User: What is the starting design, and how does it sit on its target?

Expert: It is a 65-residue minibinder against a bacterial AsnC family transcriptional regulator.

Target: MELDAIDIKILRILQTEGRIRSIELAERVGLSPTPCARRVKMLEDEGVITGYAARVDQTKLGYMINIFVSVELEKQASENLKQFEEEIDKFEEVVECYLMTGSQDFLLKVVATDLMAFEKFLQEKLTRIPTIRAVRSRFALRSIVERNALPSPQRPSKK

Starting binder: GLRLRIEARPNKPTDNRGQLMALINEAYRIVREEQDMRAVFLVLQEIIDRFADDYDLFIEFEYIR

Predicted starting complex, target first:
């Protein structure tokens, strides 16, 4: 997929103004509405744009804390990884989950209303997964940056 | 078992360090003597609620099966 400067500008705008009207988007990128709409559709069809969703302030929903949780599994290769992945998908408190390099198998971002809610999640959900050997939790006291817009590519490929 | 590490450094002048240290020591006692996750988290909640504005806190809680 090759992106030109107009595509990059479209992506920059849509990552912050997902409800922008088509005619305004076209104007801001220097196109008439039909070619602009065609480019947006191409970006969607190619999977460069994966979707549109509202962004929500988690504290307005009562989720006052973020916890970063490292999970280490017992050593039983791919079967343990698959079982863990299936179980973690059931827990809505887990908003991000990454398979990590090193001695820790997974890193989770967990949201909770308070520490006692997180304790309950550990006791009733996470540690019930039988292949877990260890869980290490670190508590984020404050969010400094939660950026959704990706940086634009800096280097035009020619001229 | 349970493991716990807490570090606290004041980020402004404070007069409540003795109260904080008492709670930190209680959290460590619960881990050392009782291994009671719920009891530890009750103390951690109080530490955060009362002292997170006055101190730079580091809290790492570990559960090992």
């Amino acid at each position: 997929m090759e992106l030109d400067a107009i595509d990059i500008k479209i992506l920059r705008i849509l990552q912050t103004e997902g409800r922008i009207r088509s005619i305004e988007l076209a104007e801001r990128v220097g196109l008439s509405p039909t070619p602009c709409a065609r480019r947006v559709k191409m970006l969607e069809d190619e999977g460069v744009i994966t979707g549109y969703a509202a962004r929500v302030d988690q504290t307005k929903l009562g989720y006052m804390i973020n916890i970063f949780v490292s999970v280490e599994l017992e050593k039983q290769a791919s079967e343990n990884l698959k079982q863990f992945e299936e179980e973690i998908d059931k827990f809505e408190e887990v908003v991000e989950c990454y398979l990590m390099t090193g001695s820790q198998d997974f890193l989770l971002k967990v949201v909770a209303t308070d520490l006692m809610a997180f304790e309950k999640f550990l006791q009733e959900k996470l540690t019930r997964i039988p292949t877990i050997r260890a869980v290490r939790s670190r508590f984020a006291l404050r969010s400094i940056v939660e950026r959704n817009a990706l940086p634009s590519p800096q280097r035009p490929s020619k001229k | 078992g349970l493991r716990l590490r807490i570090e606290a450094r004041p980020n402004k002048p404070t007069d409540n360090r003795g109260q904080l240290m008492a709670l930190i020591n209680e959290a460590y006692r619960i881990v050392r003597e009782e291994q009671d996750m719920r009891a530890v988290f009750l103390v951690l909640q109080e530490i955060i609620d009362r002292f997170a504005d006055d101190y730079d806190l580091f809290i790492e809680f570990e559960y090992i099966r």

Every structure and outcome here is computed, and none has been checked by experiment.

The binder's second helix lays M37, R38, F41, L42, Q45 and I48 against a largely hydrophobic target surface formed by L115, M116, F118, E119, L122 and F139. Its second strand pairs with a target strand, with backbone hydrogen bonds from binder F61 to target S137 and binder Y63 to target V135. Binder E60 and E62 form salt bridges with target R136, and the terminal R65 reaches a target loop.

Each candidate makes one replacement in the baseline, the best design so far.

User: What does L42M do in the binder's second helix?

Expert: It is predicted to leave binding about the same. Leucine and methionine both rest against target M116, and these similarly sized hydrophobic side chains appear interchangeable here. The baseline keeps L42.

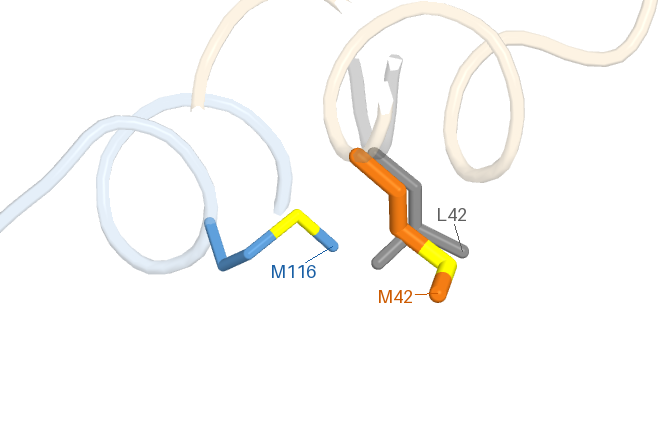
L42M beside target M116, with the old side chain gray, the new one orange and the target blue. Each close-up shows one of several predicted models, with close polar atoms joined by dashes; the discussion ignores those that don't recur across predictions.

User: And Q45F, a turn further along?

Expert: This candidate is predicted to weaken binding. Glutamine touches target L115 and hydrogen bonds to its backbone. Phenylalanine keeps the touch but cannot make the bond, and binder F61 also loses target F139. The polar amide probably matters, so Q45 stays.

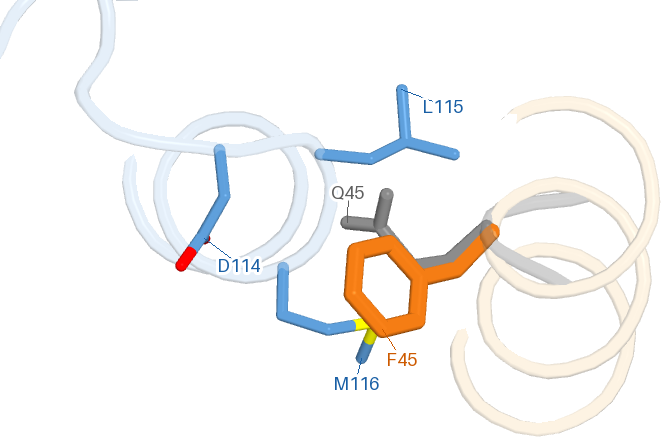
Q45F with target D114, L115 and M116.

User: How does F41M fare in the same helix?

Expert: F41M is predicted to strengthen binding. Methionine retains the ring's contacts with target L115, F118, E119 and F139 and adds M116, while binder L44 now reaches F139. A flexible chain may fit this hydrophobic patch better than a rigid ring, letting its neighbors settle. M41 enters the baseline.

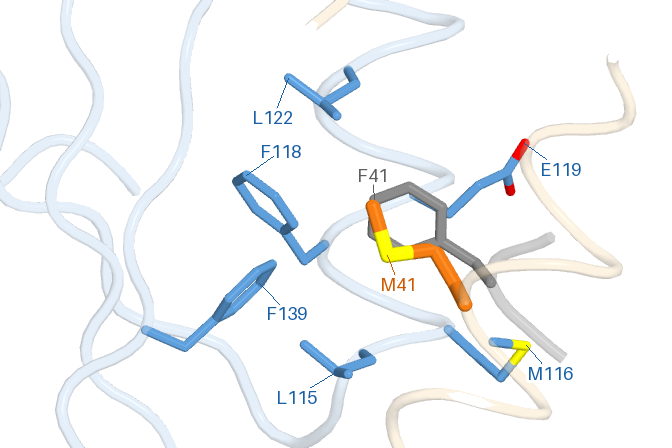
F41M among target L115, M116, F118, E119, L122 and F139.

User: What about Y63W, on the binder's second strand?

Expert: The replacement is predicted to strengthen binding. Like tyrosine, tryptophan lies against target T127 and V135 and keeps the backbone hydrogen bond to V135. The unchanged contacts do not explain the gain, though the larger ring may cover those residues more fully. The baseline now carries M41 and W63.

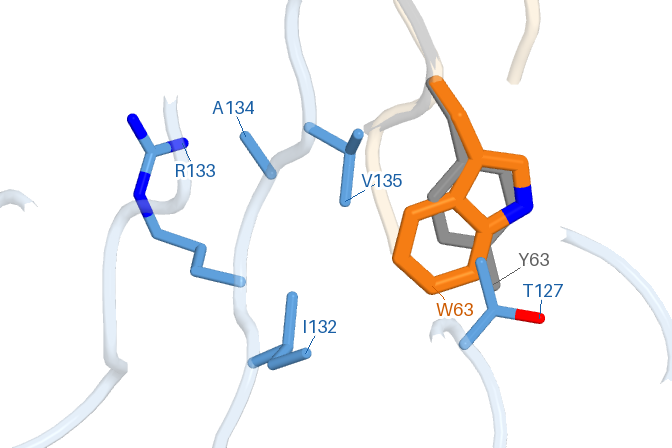
Y63W with target T127, V135 and their neighbors.

User: What does I59W do on that strand?

Expert: It is predicted to weaken binding. Either residue touches target F139, but with tryptophan, binder M41 and L44 lose F139 and binder I48 shifts from target L141 to L115. The bulky ring seems to disturb how the helix sits. I59 remains.

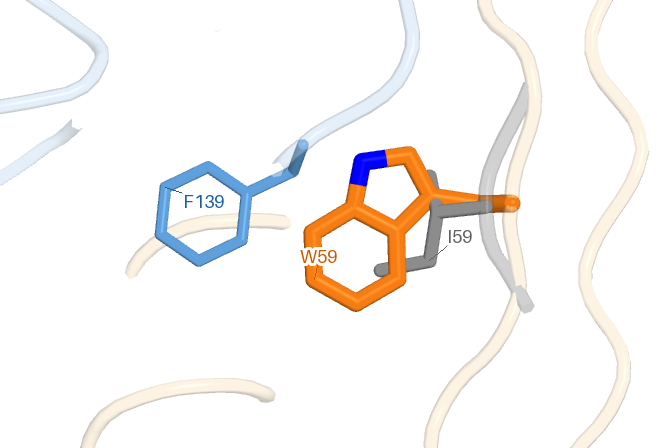
I59W beside target F139.

User: And its neighbor, with E60Q?

Expert: Predicted binding hardly changes. Glutamine still lies along target R136 and R138 but, being neutral, gives up the salt bridge to R136. Binder I59 gains a backbone hydrogen bond to R138, which may compensate. The baseline retains E60.

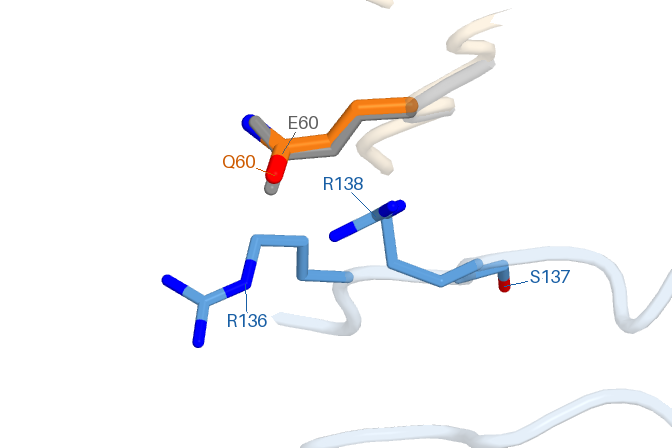
E60Q with target R136, S137 and R138.

User: How does F61L compare, one position on?

Expert: It comes out about level in predicted binding. Leucine preserves both the backbone hydrogen bond to target S137 and the contact with F139, suggesting that a hydrophobic side chain suffices without being aromatic. F61 stays.

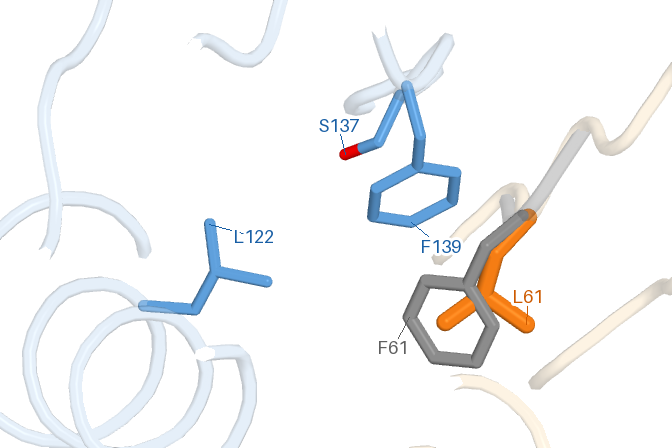
F61L with target L122, S137 and F139.

User: What if the replacement there is F61R?

Expert: Arginine is predicted to weaken binding. It keeps the S137 bond and forms a salt bridge with target E119, but abandons F139. Binder R38 also loses E119, and binder M37 loses target L122. The new charge pair apparently cannot repay the disrupted packing, and the baseline is unchanged.

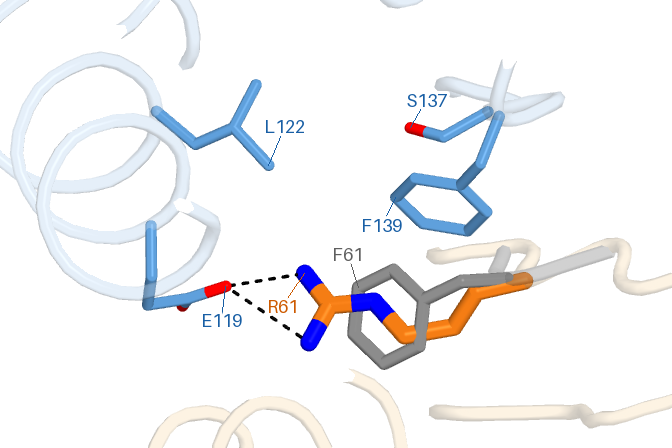
F61R with target E119, L122, S137 and F139.

User: Back in the helix, what does I48A do?

Expert: I48A is predicted to weaken binding. Isoleucine reaches target L141, whereas alanine has no lasting target contact. Binder M41 and L44 lose target F139 too, although binder F61 gains L122. The longer side chain probably supports this end of the hydrophobic interface, so I48 is kept.

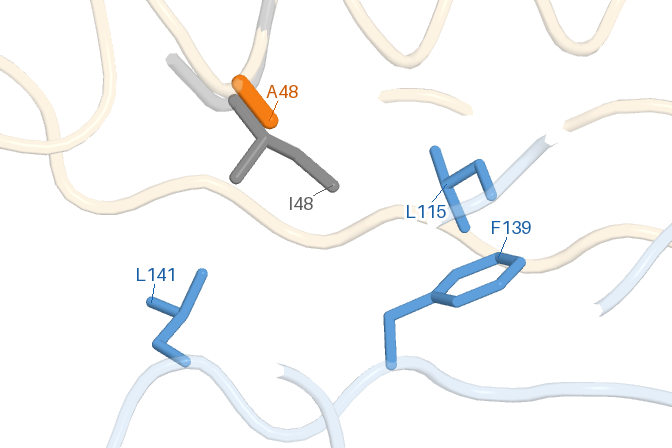
I48A with target L115, F139 and L141.

User: What happens with F61P in the strand?

Expert: Proline is predicted to weaken binding. It retains a backbone hydrogen bond to target S137 and touches S137 and F139, but the helix contacts rearrange. Binder M41 and L44 lose F139, I48 moves from target L141 to F139, and binder A52 meets L141. Proline's constrained backbone may distort the strand and its packing against the helix. F61 remains.

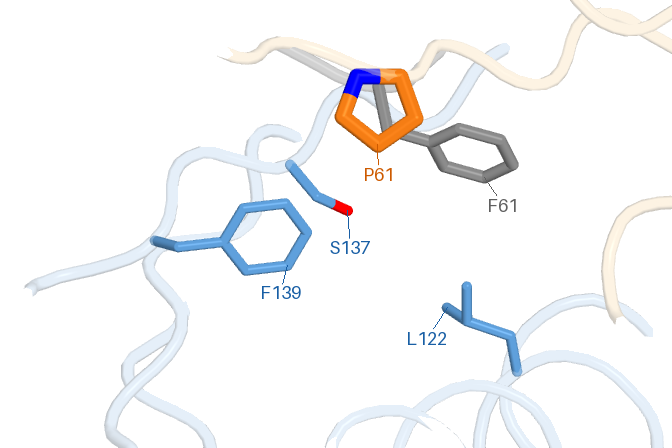
F61P with target L122, S137 and F139.

User: What about R65M, at the binder's tip?

Expert: That replacement is predicted to weaken binding. Arginine hydrogen bonds to the backbone of target T127, I129 and I132. Methionine touches T127, I132 and R133 and keeps the backbone pairing with R133, but cannot supply those side-chain bonds, the likely cost. Binder W63 also trades target V135 for L122. R65 stays.

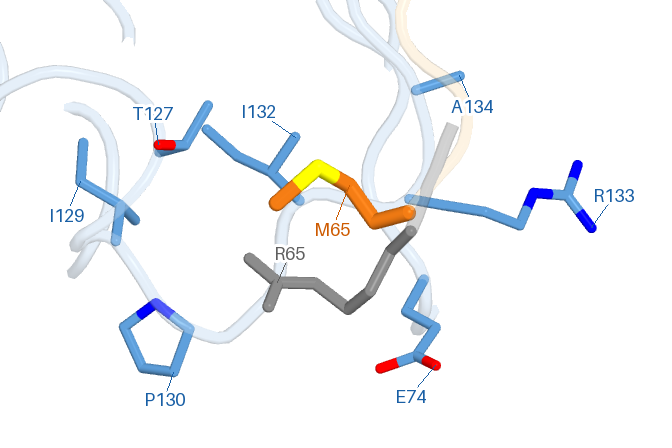
R65M with target T127, I129, P130, I132, R133 and nearby residues.

User: And W63E, just before it on the strand?

Expert: The candidate is predicted to weaken binding. Glutamate holds the backbone bond to target V135 but loses tryptophan's side-chain contacts with T127 and V135, while binder R65 shifts its packing from target R133 to T127. A short, charged side chain seems a poor cover for this surface. W63 is retained.

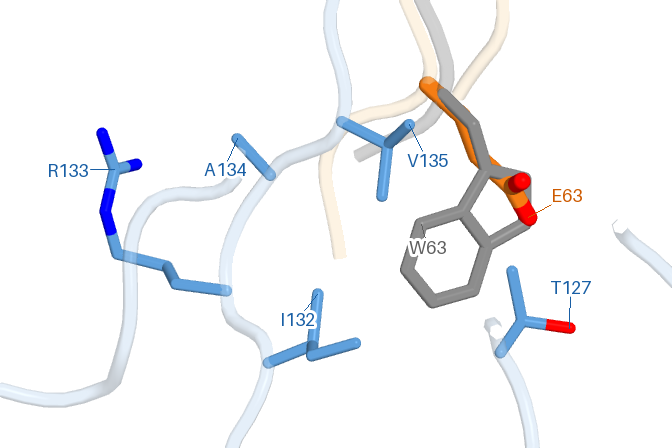
W63E with target T127, V135 and their neighbors.

User: How does R65W fare?

Expert: It is predicted to weaken binding greatly. Tryptophan touches target T127, I132, R133, A134 and V135 and keeps the R133 backbone bond, yet arginine's hydrogen bonds to T127, I129 and I132 vanish. Binder W63 again swaps V135 for L122. As with methionine, hydrophobic contact appears no substitute for bonding to that backbone, so R65 remains.

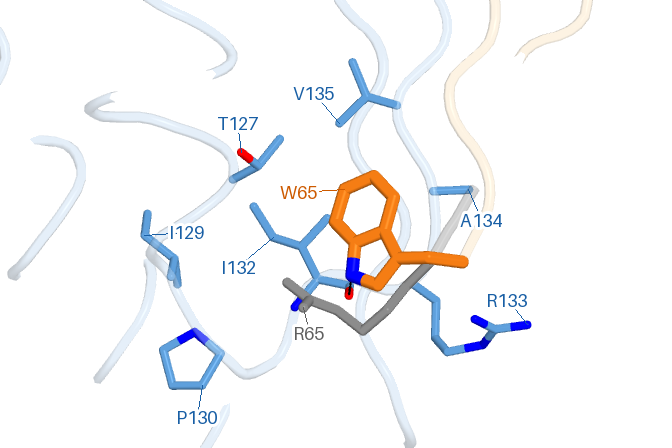
R65W with target T127, I129, P130 and I132 through V135.

User: What does L44W do in the helix?

Expert: L44W is predicted to weaken binding sharply. Leucine touches target F139, while tryptophan meets L115 instead. Binder Q45 loses its hydrogen bond to L115, I48 loses target L141, and F61 loses F139. The large ring probably crowds the interface, affecting both helix and strand. The baseline keeps L44.

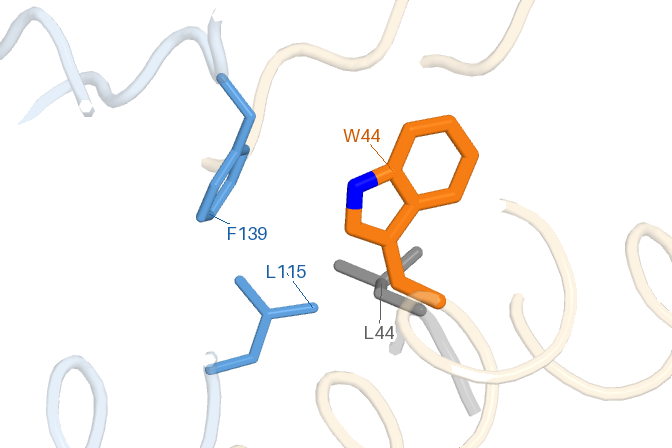
L44W with target L115 and F139.

User: And M41Y, a turn earlier?

Expert: Tyrosine is predicted to weaken binding by a large margin. It keeps methionine's contacts with target L115, F118, E119 and F139 and also touches M116. However, binder L44 loses F139, and binder I48 moves from target L141 to L115. Together with the original phenylalanine, this suggests rigid rings fit less well here, and the hydroxyl may be hard to bury. M41 stays.

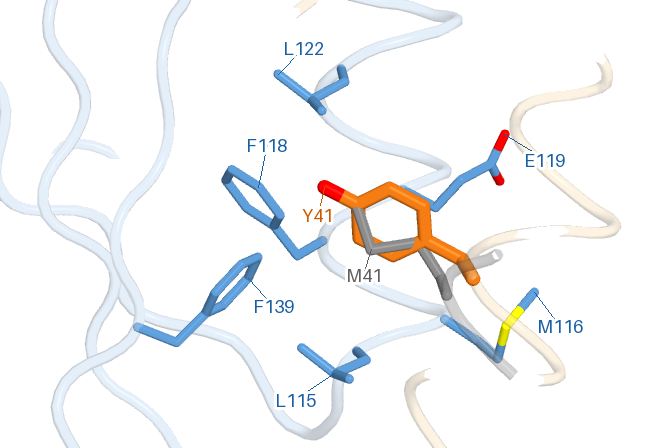
M41Y among target L115, M116, F118, E119, L122 and F139.

User: What about L57W, early in the second strand?

Expert: It is predicted to weaken binding. Leucine only grazes target L141, and tryptophan makes firmer contact. But binder I48 loses L141 and binder L44 loses target F139, so the new contact seems to come at the helix's expense. L57 is kept.

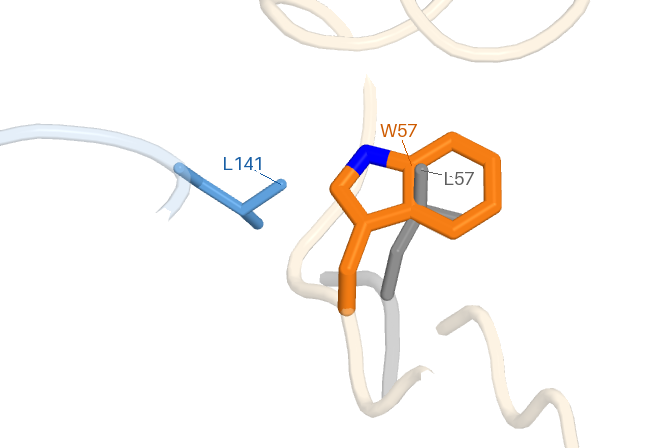
L57W beside target L141.

User: How does W63K compare with the baseline?

Expert: Lysine is predicted to weaken binding. It still touches target T127 and keeps the backbone bond to V135, but no longer covers V135 with its side chain. With either charge faring worse than tryptophan, this site appears to prefer a broad, uncharged ring. W63 remains.

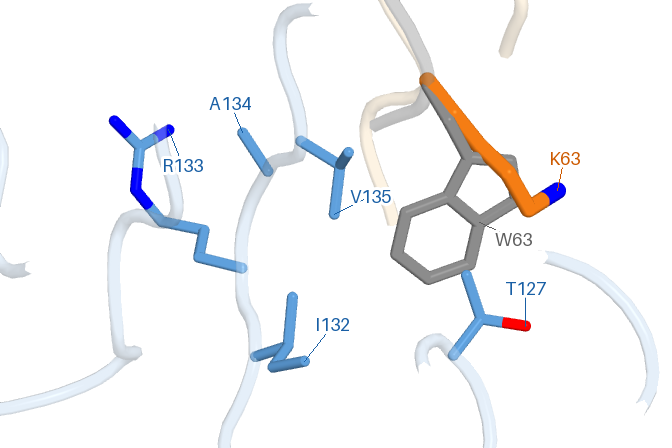
W63K with target T127, V135 and their neighbors.

User: What does A52G do, further along the helix?

Expert: It leaves predicted binding essentially unchanged. Alanine just brushes target L141, and glycine makes no persistent contact, so the methyl group probably contributes little. The baseline keeps A52.

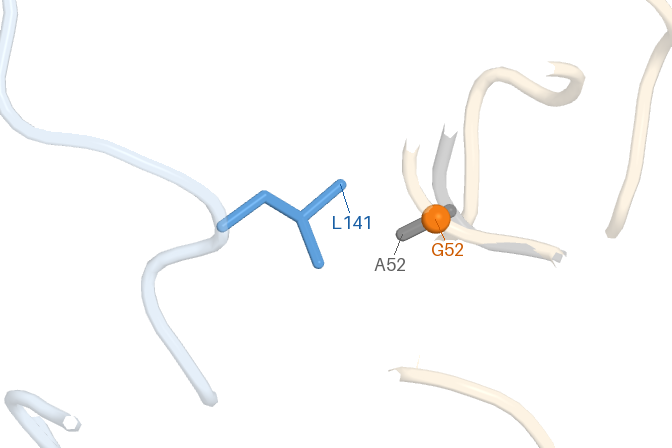
A52G near target L141.

User: And E60Y, on the strand?

Expert: E60Y is predicted to weaken binding. Tyrosine still lies against target R136 and R138 but forms no salt bridge. Glutamine lost that bridge without a clear penalty, so charge alone is an unlikely explanation. The ring may fit poorly, or miss the compensating backbone bond seen with glutamine. E60 stays.

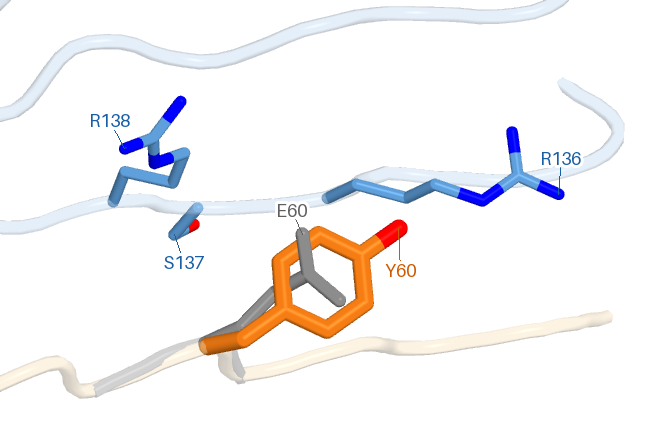
E60Y with target R136, S137 and R138.

User: Which design is best overall?

Expert: The one carrying F41M and Y63W. It is predicted to bind far more strongly than the start, and its interface is modelled with confidence.

Final binder: GLRLRIEARPNKPTDNRGQLMALINEAYRIVREEQDMRAVMLVLQEIIDRFADDYDLFIEFEWIR

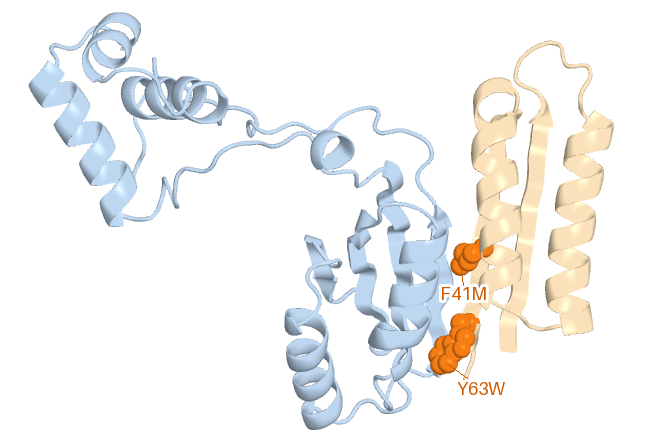
The final complex, with the target pale blue, the binder pale orange and the side chains of M41 and W63 as orange spheres.

User: So what does this target want from a binder?

Expert: The predictions favor a helix fitted closely to the target's hydrophobic surface, beside a strand paired with its backbone.

On the binder's helix, they favor flexible methionine at 41 against target L115, F118, E119 and F139, with L44 on target F139 and I48 on L141. Glutamine at 45 supplies a hydrogen bond to the backbone of target L115. Position 42 accepts leucine or methionine, and 52 alanine or glycine.

On the binder's strand, they favor isoleucine at 59 and phenylalanine or leucine at 61 against target F139, glutamate or glutamine at 60 along R136 and R138, and tryptophan at 63 over T127 and V135. At 65, arginine suits the backbone of target T127, I129 and I132.

They disfavor aromatic rings at binder positions 41, 45 and 60, tryptophan at 44, 57 and 59, alanine at 48, arginine or proline at 61, charge at 63, and hydrophobic replacements at 65. An added contact is a poor guide when it displaces existing packing around target F139 and L141 or sacrifices hydrogen bonds to the target's backbone.